Scientist: The target is inosine triphosphate pyrophosphatase from leotiomyceta: MASPRLKTLHFVTGNVKKLAEAKGILGDIIELTSQAIDIPEIQGSLDEIARDKCQKAADAVGGPVLVEDSGLGFNALGGLPGPYIRHFYARLGNDGLYNLLAAYPDKSARAACTYAYSAGPGSEPLLFQGYTEGVIVPKRGSGGFAFDPIFEYQGHTYAEMSFEEKNRVSERFRALEKLKAWLRGDEYQSETGKN

The starting minibinder is: GKEEKKRQELRDYLARVHRKIQVAERKAKRGGPKLAEQLAKVNVLFAKHAVIQGMLANPDVKNDDIQEALVNLAVALMALLREVQRAIDQ

Predicted structure:
Amino acid sequence: MASPRLKTLHFVTGNVKKLAEAKGILGDIIELTSQAIDIPEIQGSLDEIARDKCQKAADAVGGPVLVEDSGLGFNALGGLPGPYIRHFYARLGNDGLYNLLAAYPDKSARAACTYAYSAGPGSEPLLFQGYTEGVIVPKRGSGGFAFDPIFEYQGHTYAEMSFEEKNRVSERFRALEKLKAWLRGDEYQSETGKN
Amino acid sequence: GKEEKKRQELRDYLARVHRKIQVAERKAKRGGPKLAEQLAKVNVLFAKHAVIQGMLANPDVKNDDIQEALVNLAVALMALLREVQRAIDQ
């Protein structure tokens, strides 16, 4: 399914960092507007949460919308905290998150980001997912955001990477590149087995 | 309240953006005359940072206006970092 010919894209978010990142990547091909709307998040997989949030955002706006949700899953914990990482980080910090894995030799993790687009009320959301496989390590580096100091990709934490290095490998960049390709006219391709 | 919590989030993000402008400055200076145009753009970004810092200090300035200015600064910085990197790689 090819995208409609959109002139603007309305990103429902109250997060200034997410808005700046999306504008930085998409702004050369579409005008990005924003609105913060308080949408309660259901419990579920990252894709279920993003889909539900997108449907509710479309109903509230009465038209086309974009939403985003992200997560960090520890494989030894069956993919937890997953989409709940924000709550875990707020309470535990990076040292506490690392310590959740103290009893587990498997330190592997998946960072995930899902953008969801809806054409409006009643439309099934399209999902654009990005994933990065890495390992959880003792914190290193001073850059980045949130869990970036403990998420290691190929020997470097996100916090040790430059902005450009992280953008080549991050789950958010990978998701936004799929969305950008669709907005430019590529056929929509859902991820198999990722929901 | 929620307005002051949002203000602090904007303050924190501006500080992170400021540190990244300083990174761009160091890279542009290392490039010498080849990157003089990019260094001039870095100085424009420092000026915009100072304006936003002033907006944060003024209680009459609304958070939505600060957020808009800050997002625009962050986007300009991302573009400048790409320019600097391309020039270094050549």

All structures and effects here come from computation, not from experiment.

Binder N72, on helix 3, only grazes target K23. Is N72R a good idea or a bad idea for binding?

Colleague: Neither, really. Predicted binding holds steady. The arginine finds no lasting partner on the target, and a salt bridge that appears elsewhere, between binder K2 and target D38, brings no clear benefit. The starting design remains the parent.

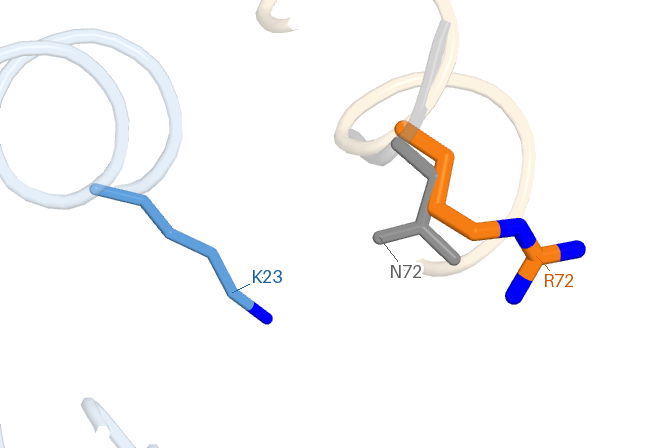
N72R beside target K23, with the old side chain in gray, the new one in orange and the target in blue. Throughout, dashed lines are the polar contacts of just the one model drawn; the description keeps to bonds found in a majority of the models.

Scientist: Binder K6, on helix 1, hydrogen-bonds to the backbone of target G14, in a loop. Should K6E be considered a gain-of-binding variant?

Colleague: No, it is predicted to lose binding, and it has no reliable pose. Lysine can donate a hydrogen bond to a backbone carbonyl and glutamate cannot, which may explain the loss.

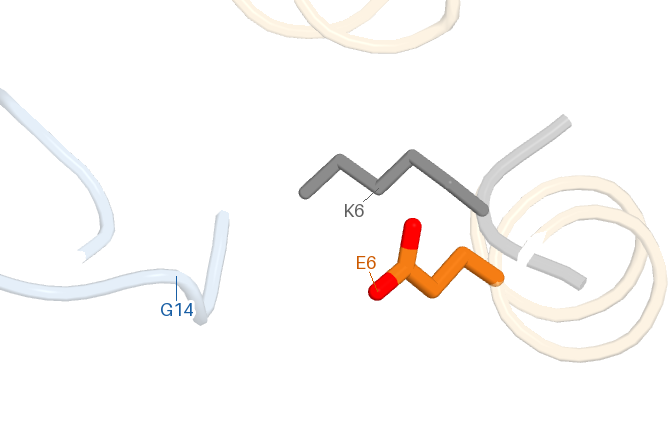
K6E with target G14.

Scientist: Binder Y13, on helix 1, rests against target V16, K17 and A20. If the parent acquires Y13W, which direction would binding move?

Colleague: Downward, the prediction says. The binder's placement becomes uncertain. Tryptophan is still aromatic, but its larger double ring may not fit where tyrosine lies along the target helix.

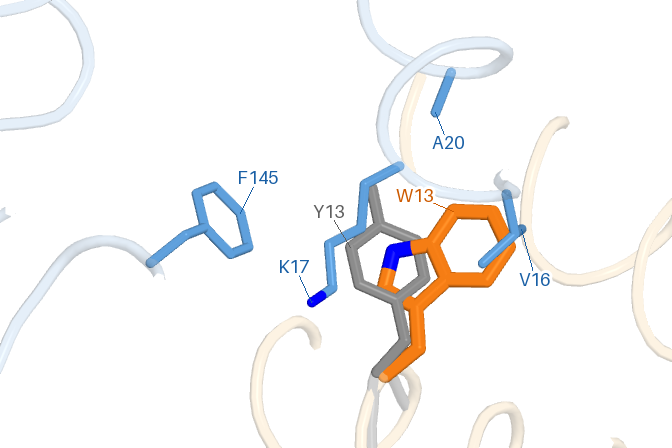
Y13W laid onto the parent's pose, with target V16, K17, A20 and F145.

Scientist: Binder M78, on helix 3, packs against target A20, G24 and F163. Does M78D leave binding intact?

Colleague: No, it impairs predicted binding, and no convincing complex emerges. Aspartate is short and charged, so it probably cannot fill this nonpolar patch and would be costly to bury there.

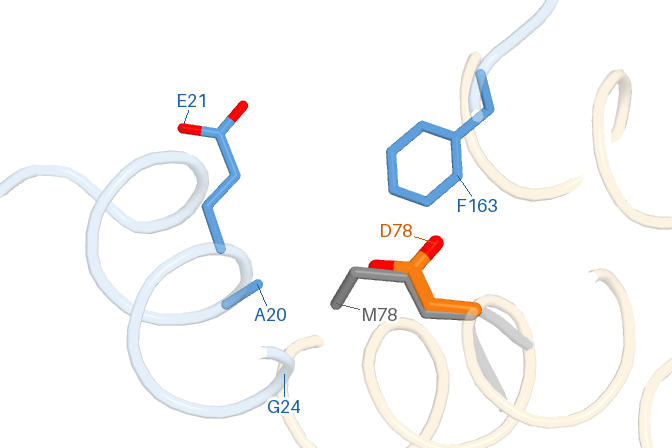
M78D overlaid on the parent's pose, with target A20, G24 and F163.

Scientist: Binder V75, a turn away, sits against target K23 and G24. V75Y: good idea or bad idea?

Colleague: Bad idea; modelled binding drops, leaving no trustworthy pose. Glycine lets a neighboring helix come very close, and there is probably too little room for a tyrosine ring.

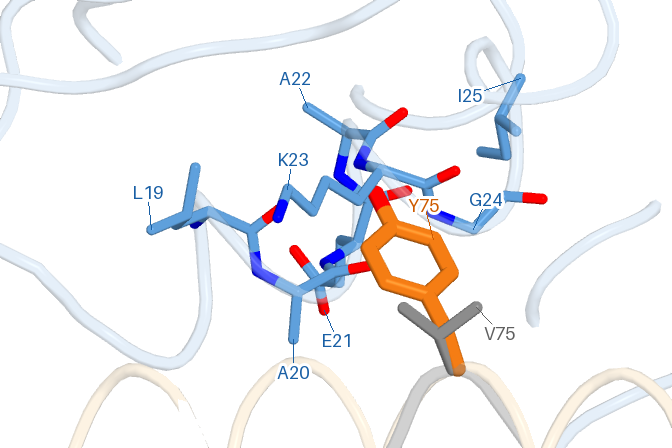
V75Y laid onto the parent's pose, along target L19 through I25.

Scientist: Binder K20, on helix 1, just brushes target F163. Does K20L count as a gain-of-binding variant?

Colleague: No, it is expected to lose binding. Leucine beside phenylalanine sounds compatible, but the variant cannot be placed with confidence, and the contacts don't explain why.

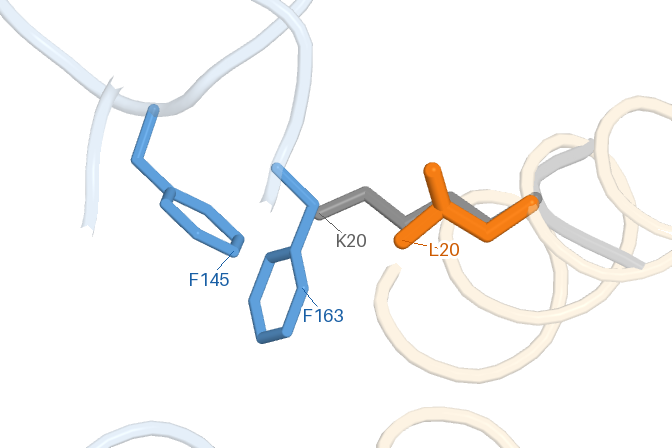
K20L on the parent's pose, with target F145 and F163.

Scientist: Back to binder N72 and its glancing contact with target K23. Supposing the parent acquires N72I, which way does binding go?

Colleague: Most likely downward, going by the prediction, and the binding arrangement is uncertain. So slight a contact hardly accounts for that. Since arginine is tolerated, this position may prefer a polar side chain.

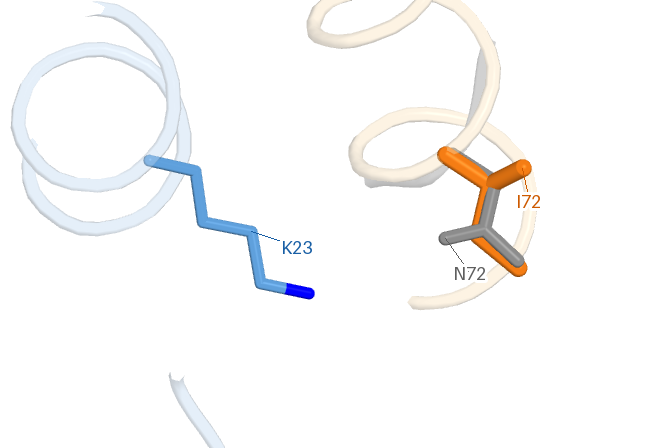
N72I with target K23.

Scientist: Does M78I leave binding intact, given that the binder's methionine lies against target A20, G24 and F163?

Colleague: No, computed binding suffers, with no well-defined pose. Both isoleucine and aspartate fall short, so being nonpolar seems insufficient. Methionine's reach and flexibility may be what fits.

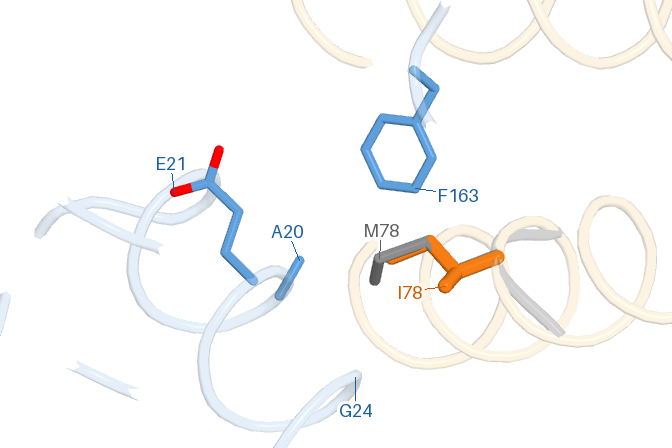
M78I superimposed on the parent's pose, with target A20, G24 and F163.

Scientist: K20F puts a ring where the binder's lysine skims target F163. Good idea or bad idea for binding?

Colleague: Bad idea; predicted affinity falls. There is no dependable pose to show the rings pairing. Together with the leucine result, this suggests that a large hydrophobic side chain is unwelcome here.

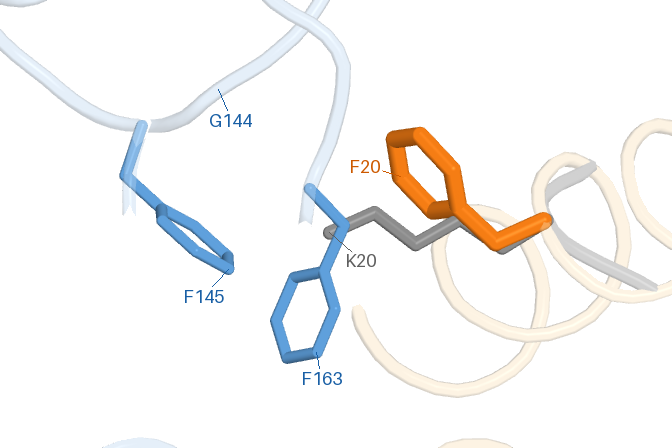
K20F laid onto the parent's pose, with target G144, F145 and F163.

Scientist: V75A trims the binder valine that meets target K23 and G24. Should it be considered a gain-of-binding variant?

Colleague: No, it loses binding in the prediction, and its placement is unresolved. Alanine probably leaves a gap where tyrosine would crowd, making valine the best fit of the three.

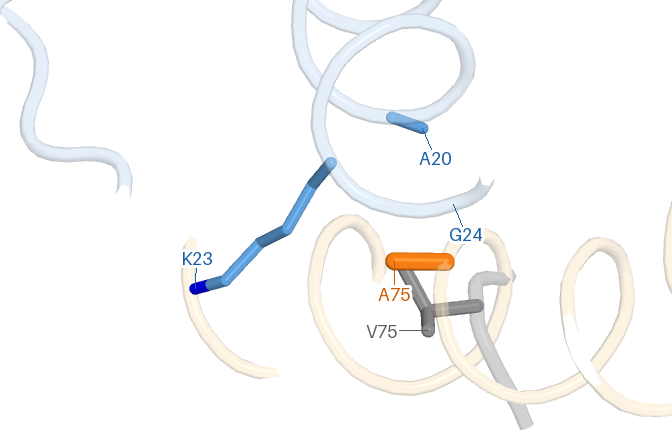
V75A with target A20, K23 and G24.

Scientist: Binder R16, on helix 1, leans on target F145 and lies close to target K17, another positive charge. In a hypothetical where the parent acquires R16E, where would binding move?

Colleague: Upward, and the predicted gain is large. The glutamate forms a salt bridge with target K17. Turning repulsion into attraction probably far outweighs giving up the contact with F145. This variant becomes the parent.

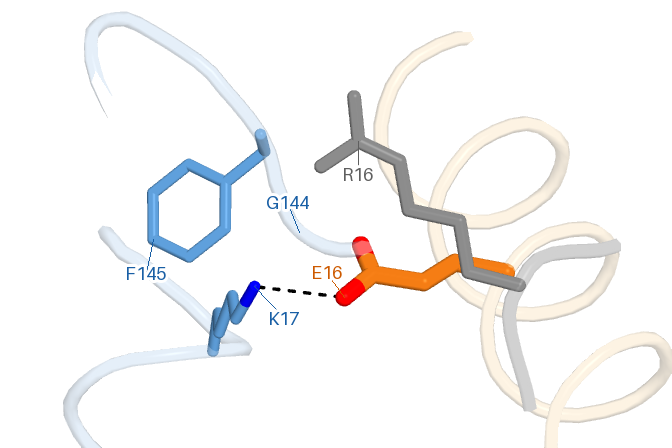
R16E with target K17, G144 and F145.

Scientist: Binder A74, on helix 3, scarcely reaches target A20. Does A74V leave binding intact?

Colleague: Yes, and it is predicted to improve it. Valine packs against target A20 and F163, probably filling space that alanine leaves empty. Elsewhere, binder K20 gains a hydrogen bond to the backbone of target M161, while binder M78 loses contact with target A20. The parent is now R16E+A74V.

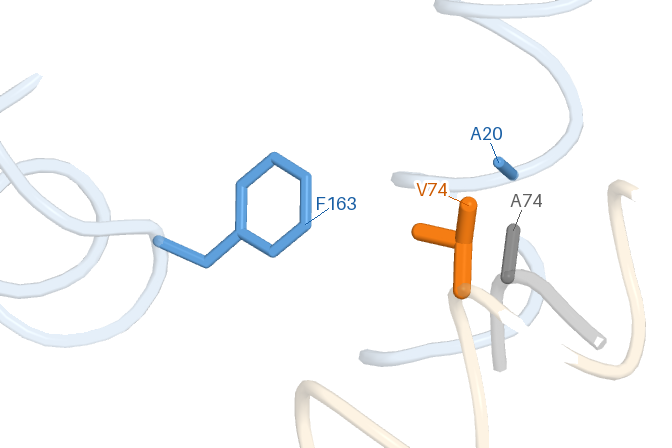
A74V with target A20 and F163.

Scientist: Binder L81, further along helix 3, contacts target F163 in this parent. Is L81F a good idea or a bad one?

Colleague: Neither, really. Modelled binding stays about level. The ring touches target S162 as well as F163, but binder K20 loses its hydrogen bond to target M161. Those changes may cancel, and the parent keeps leucine.

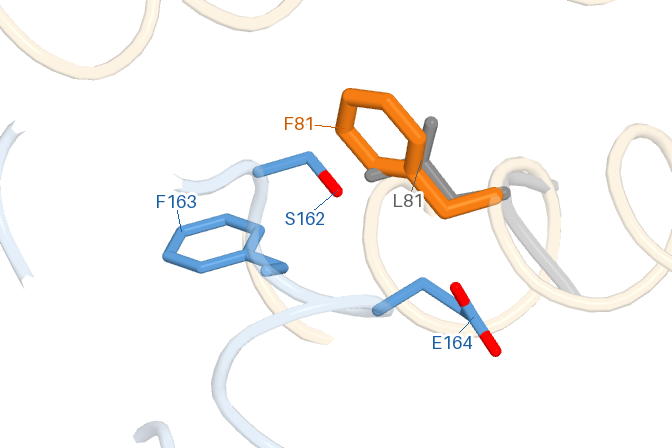
L81F with target S162, F163 and E164.

Scientist: Binder E16 now makes its salt bridge with target K17, touches target G143 and hydrogen-bonds to the backbone of target G144. Is E16Q a gain-of-binding variant?

Colleague: No, it is computed to lose binding. Glutamine keeps both loop contacts but offers target K17 only a neutral hydrogen bond. Because the shape is nearly the same, the negative charge appears to matter.

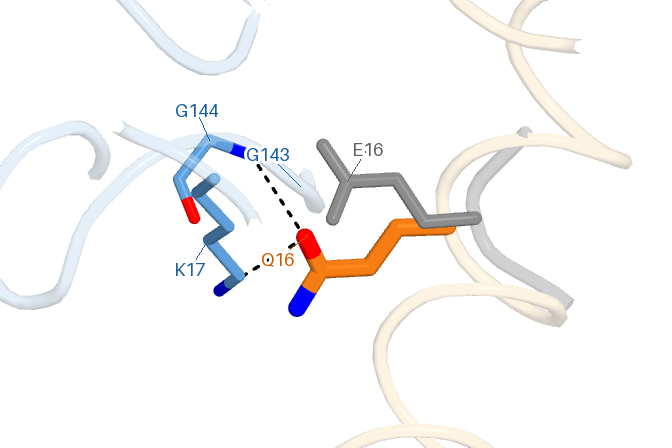
E16Q with target K17, G143 and G144.

Scientist: Binder V71, on helix 3, nestles against target L19, A20 and K23. If the parent takes on V71E, which direction would binding move?

Colleague: Sharply downward in the prediction, even though glutamate keeps those contacts and adds a salt bridge with target K23. The likely cost is stripping water from a carboxylate beside nonpolar L19 and A20, which the salt bridge does not repay.

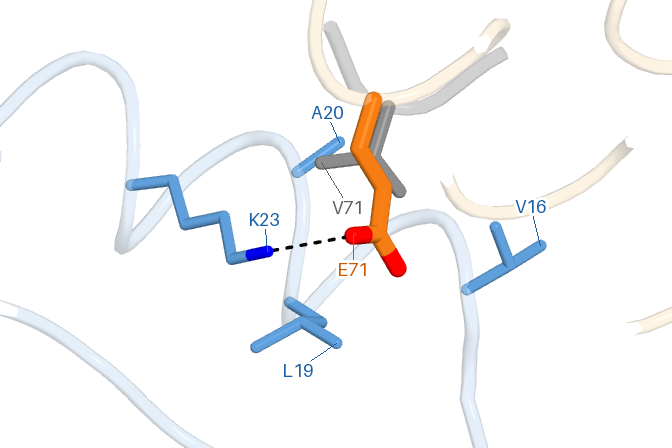
V71E with target V16, L19, A20 and K23.

Scientist: Binder R19, on helix 1, makes only marginal contact with target S142, in a loop. Does R19L leave binding intact?

Colleague: Yes, predicted binding is essentially untouched. Leucine's contact with S142 is just as faint, so this position seems to contribute little in this parent. Arginine stays.

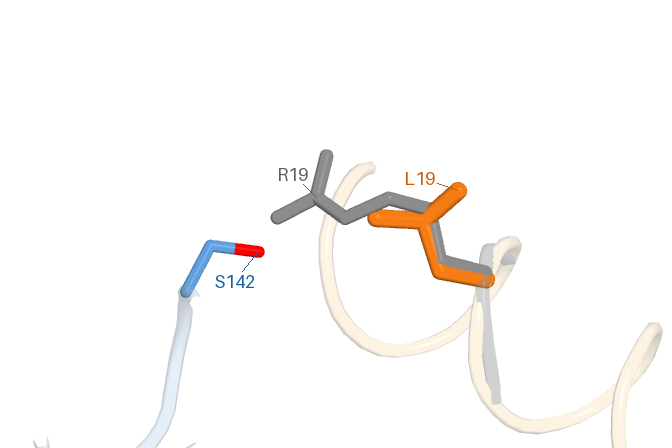
R19L with target S142.

Scientist: E16N replaces the binder glutamate that links target K17 with G143 and G144. Good idea or bad idea?

Colleague: Bad idea; predicted binding drops steeply. Asparagine keeps the hydrogen bond to target G144, and both it and binder Y13 pick up target F145, but its contacts with target K17 and G143 are gone. It is neutral like glutamine and also shorter, probably too short to reach the lysine.

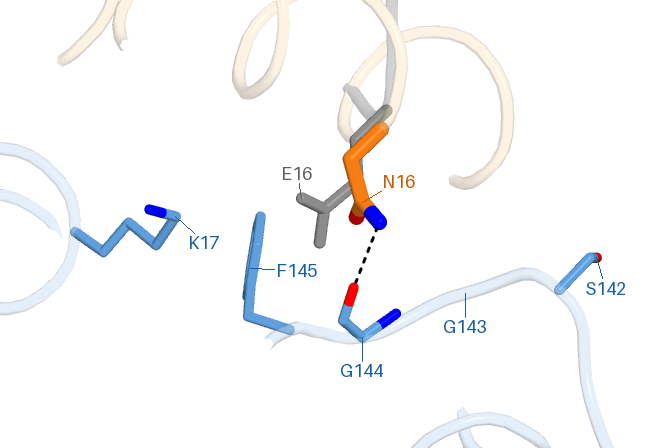
E16N with target K17 and S142 through F145.

Scientist: Binder K20 currently hydrogen-bonds to the backbone of target M161 and lies against target F163. Should K20N be considered a gain-of-binding variant?

Colleague: Yes, it is predicted to gain binding. Asparagine still packs against target F163 and hydrogen-bonds to that residue's backbone in place of M161's. Binder E16 and V17 also gain contact with F163, and binder R19 bonds to the backbone of target S142. A short polar side chain may let helix 1 settle closer while making a bond that leucine and phenylalanine, tried in an earlier parent, cannot. K20N is carried forward.

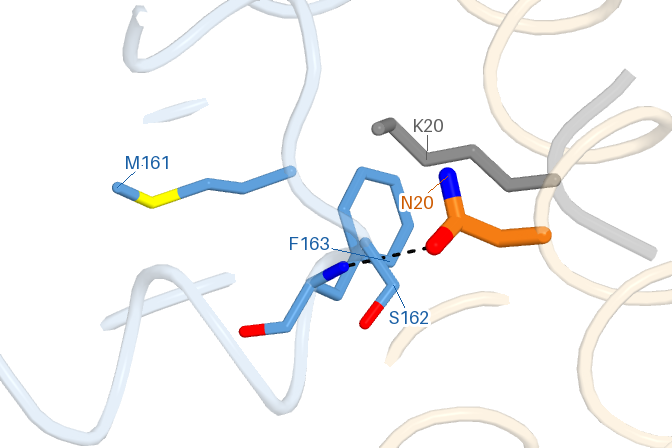
K20N with target M161, S162 and F163.

Scientist: Which design ranks best overall?

Colleague: R16E+K20N+A74V, which has a confidently modelled interface and is predicted to bind far better than the start: GKEEKKRQELRDYLAEVHRNIQVAERKAKRGGPKLAEQLAKVNVLFAKHAVIQGMLANPDVKNDDIQEALVNLVVALMALLREVQRAIDQ

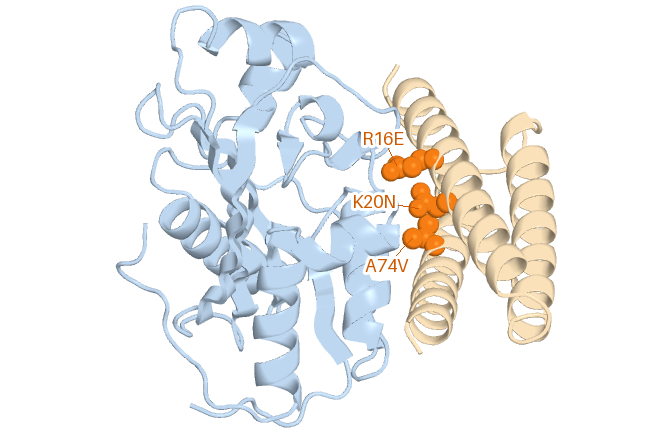
The whole final complex, with the target in pale blue, the binder in pale orange and the side chains of R16E+K20N+A74V as orange spheres.

Scientist: So what does this target want from a binder?

Colleague: The predictions favor closely fitted packing along the target helix from V16 to G24, supplied by binder L10, Y13, V71, V74, V75 and M78. Size and shape seem to matter: valine over alanine at binder positions 74 and 75, tyrosine over tryptophan at 13, and methionine over isoleucine at 78. Nearby, binder V17 and L77 help cover target F163, though neither is varied here.

They also favor specific polar partners on binder helix 1: lysine at 6 for the backbone of target G14, asparagine at 20 for the backbone of target F163, and above all glutamate at 16, with both the charge and the reach to pair with target K17.

On the binder, they argue against a positive or neutral replacement for that glutamate, large hydrophobic residues at 20, isoleucine at 72, a bulky ring at 75, and acidic residues at 6, 71 or 78. A negative charge looks useful where it replaces a repulsion, and costly where it intrudes on nonpolar packing, even with a target lysine within reach.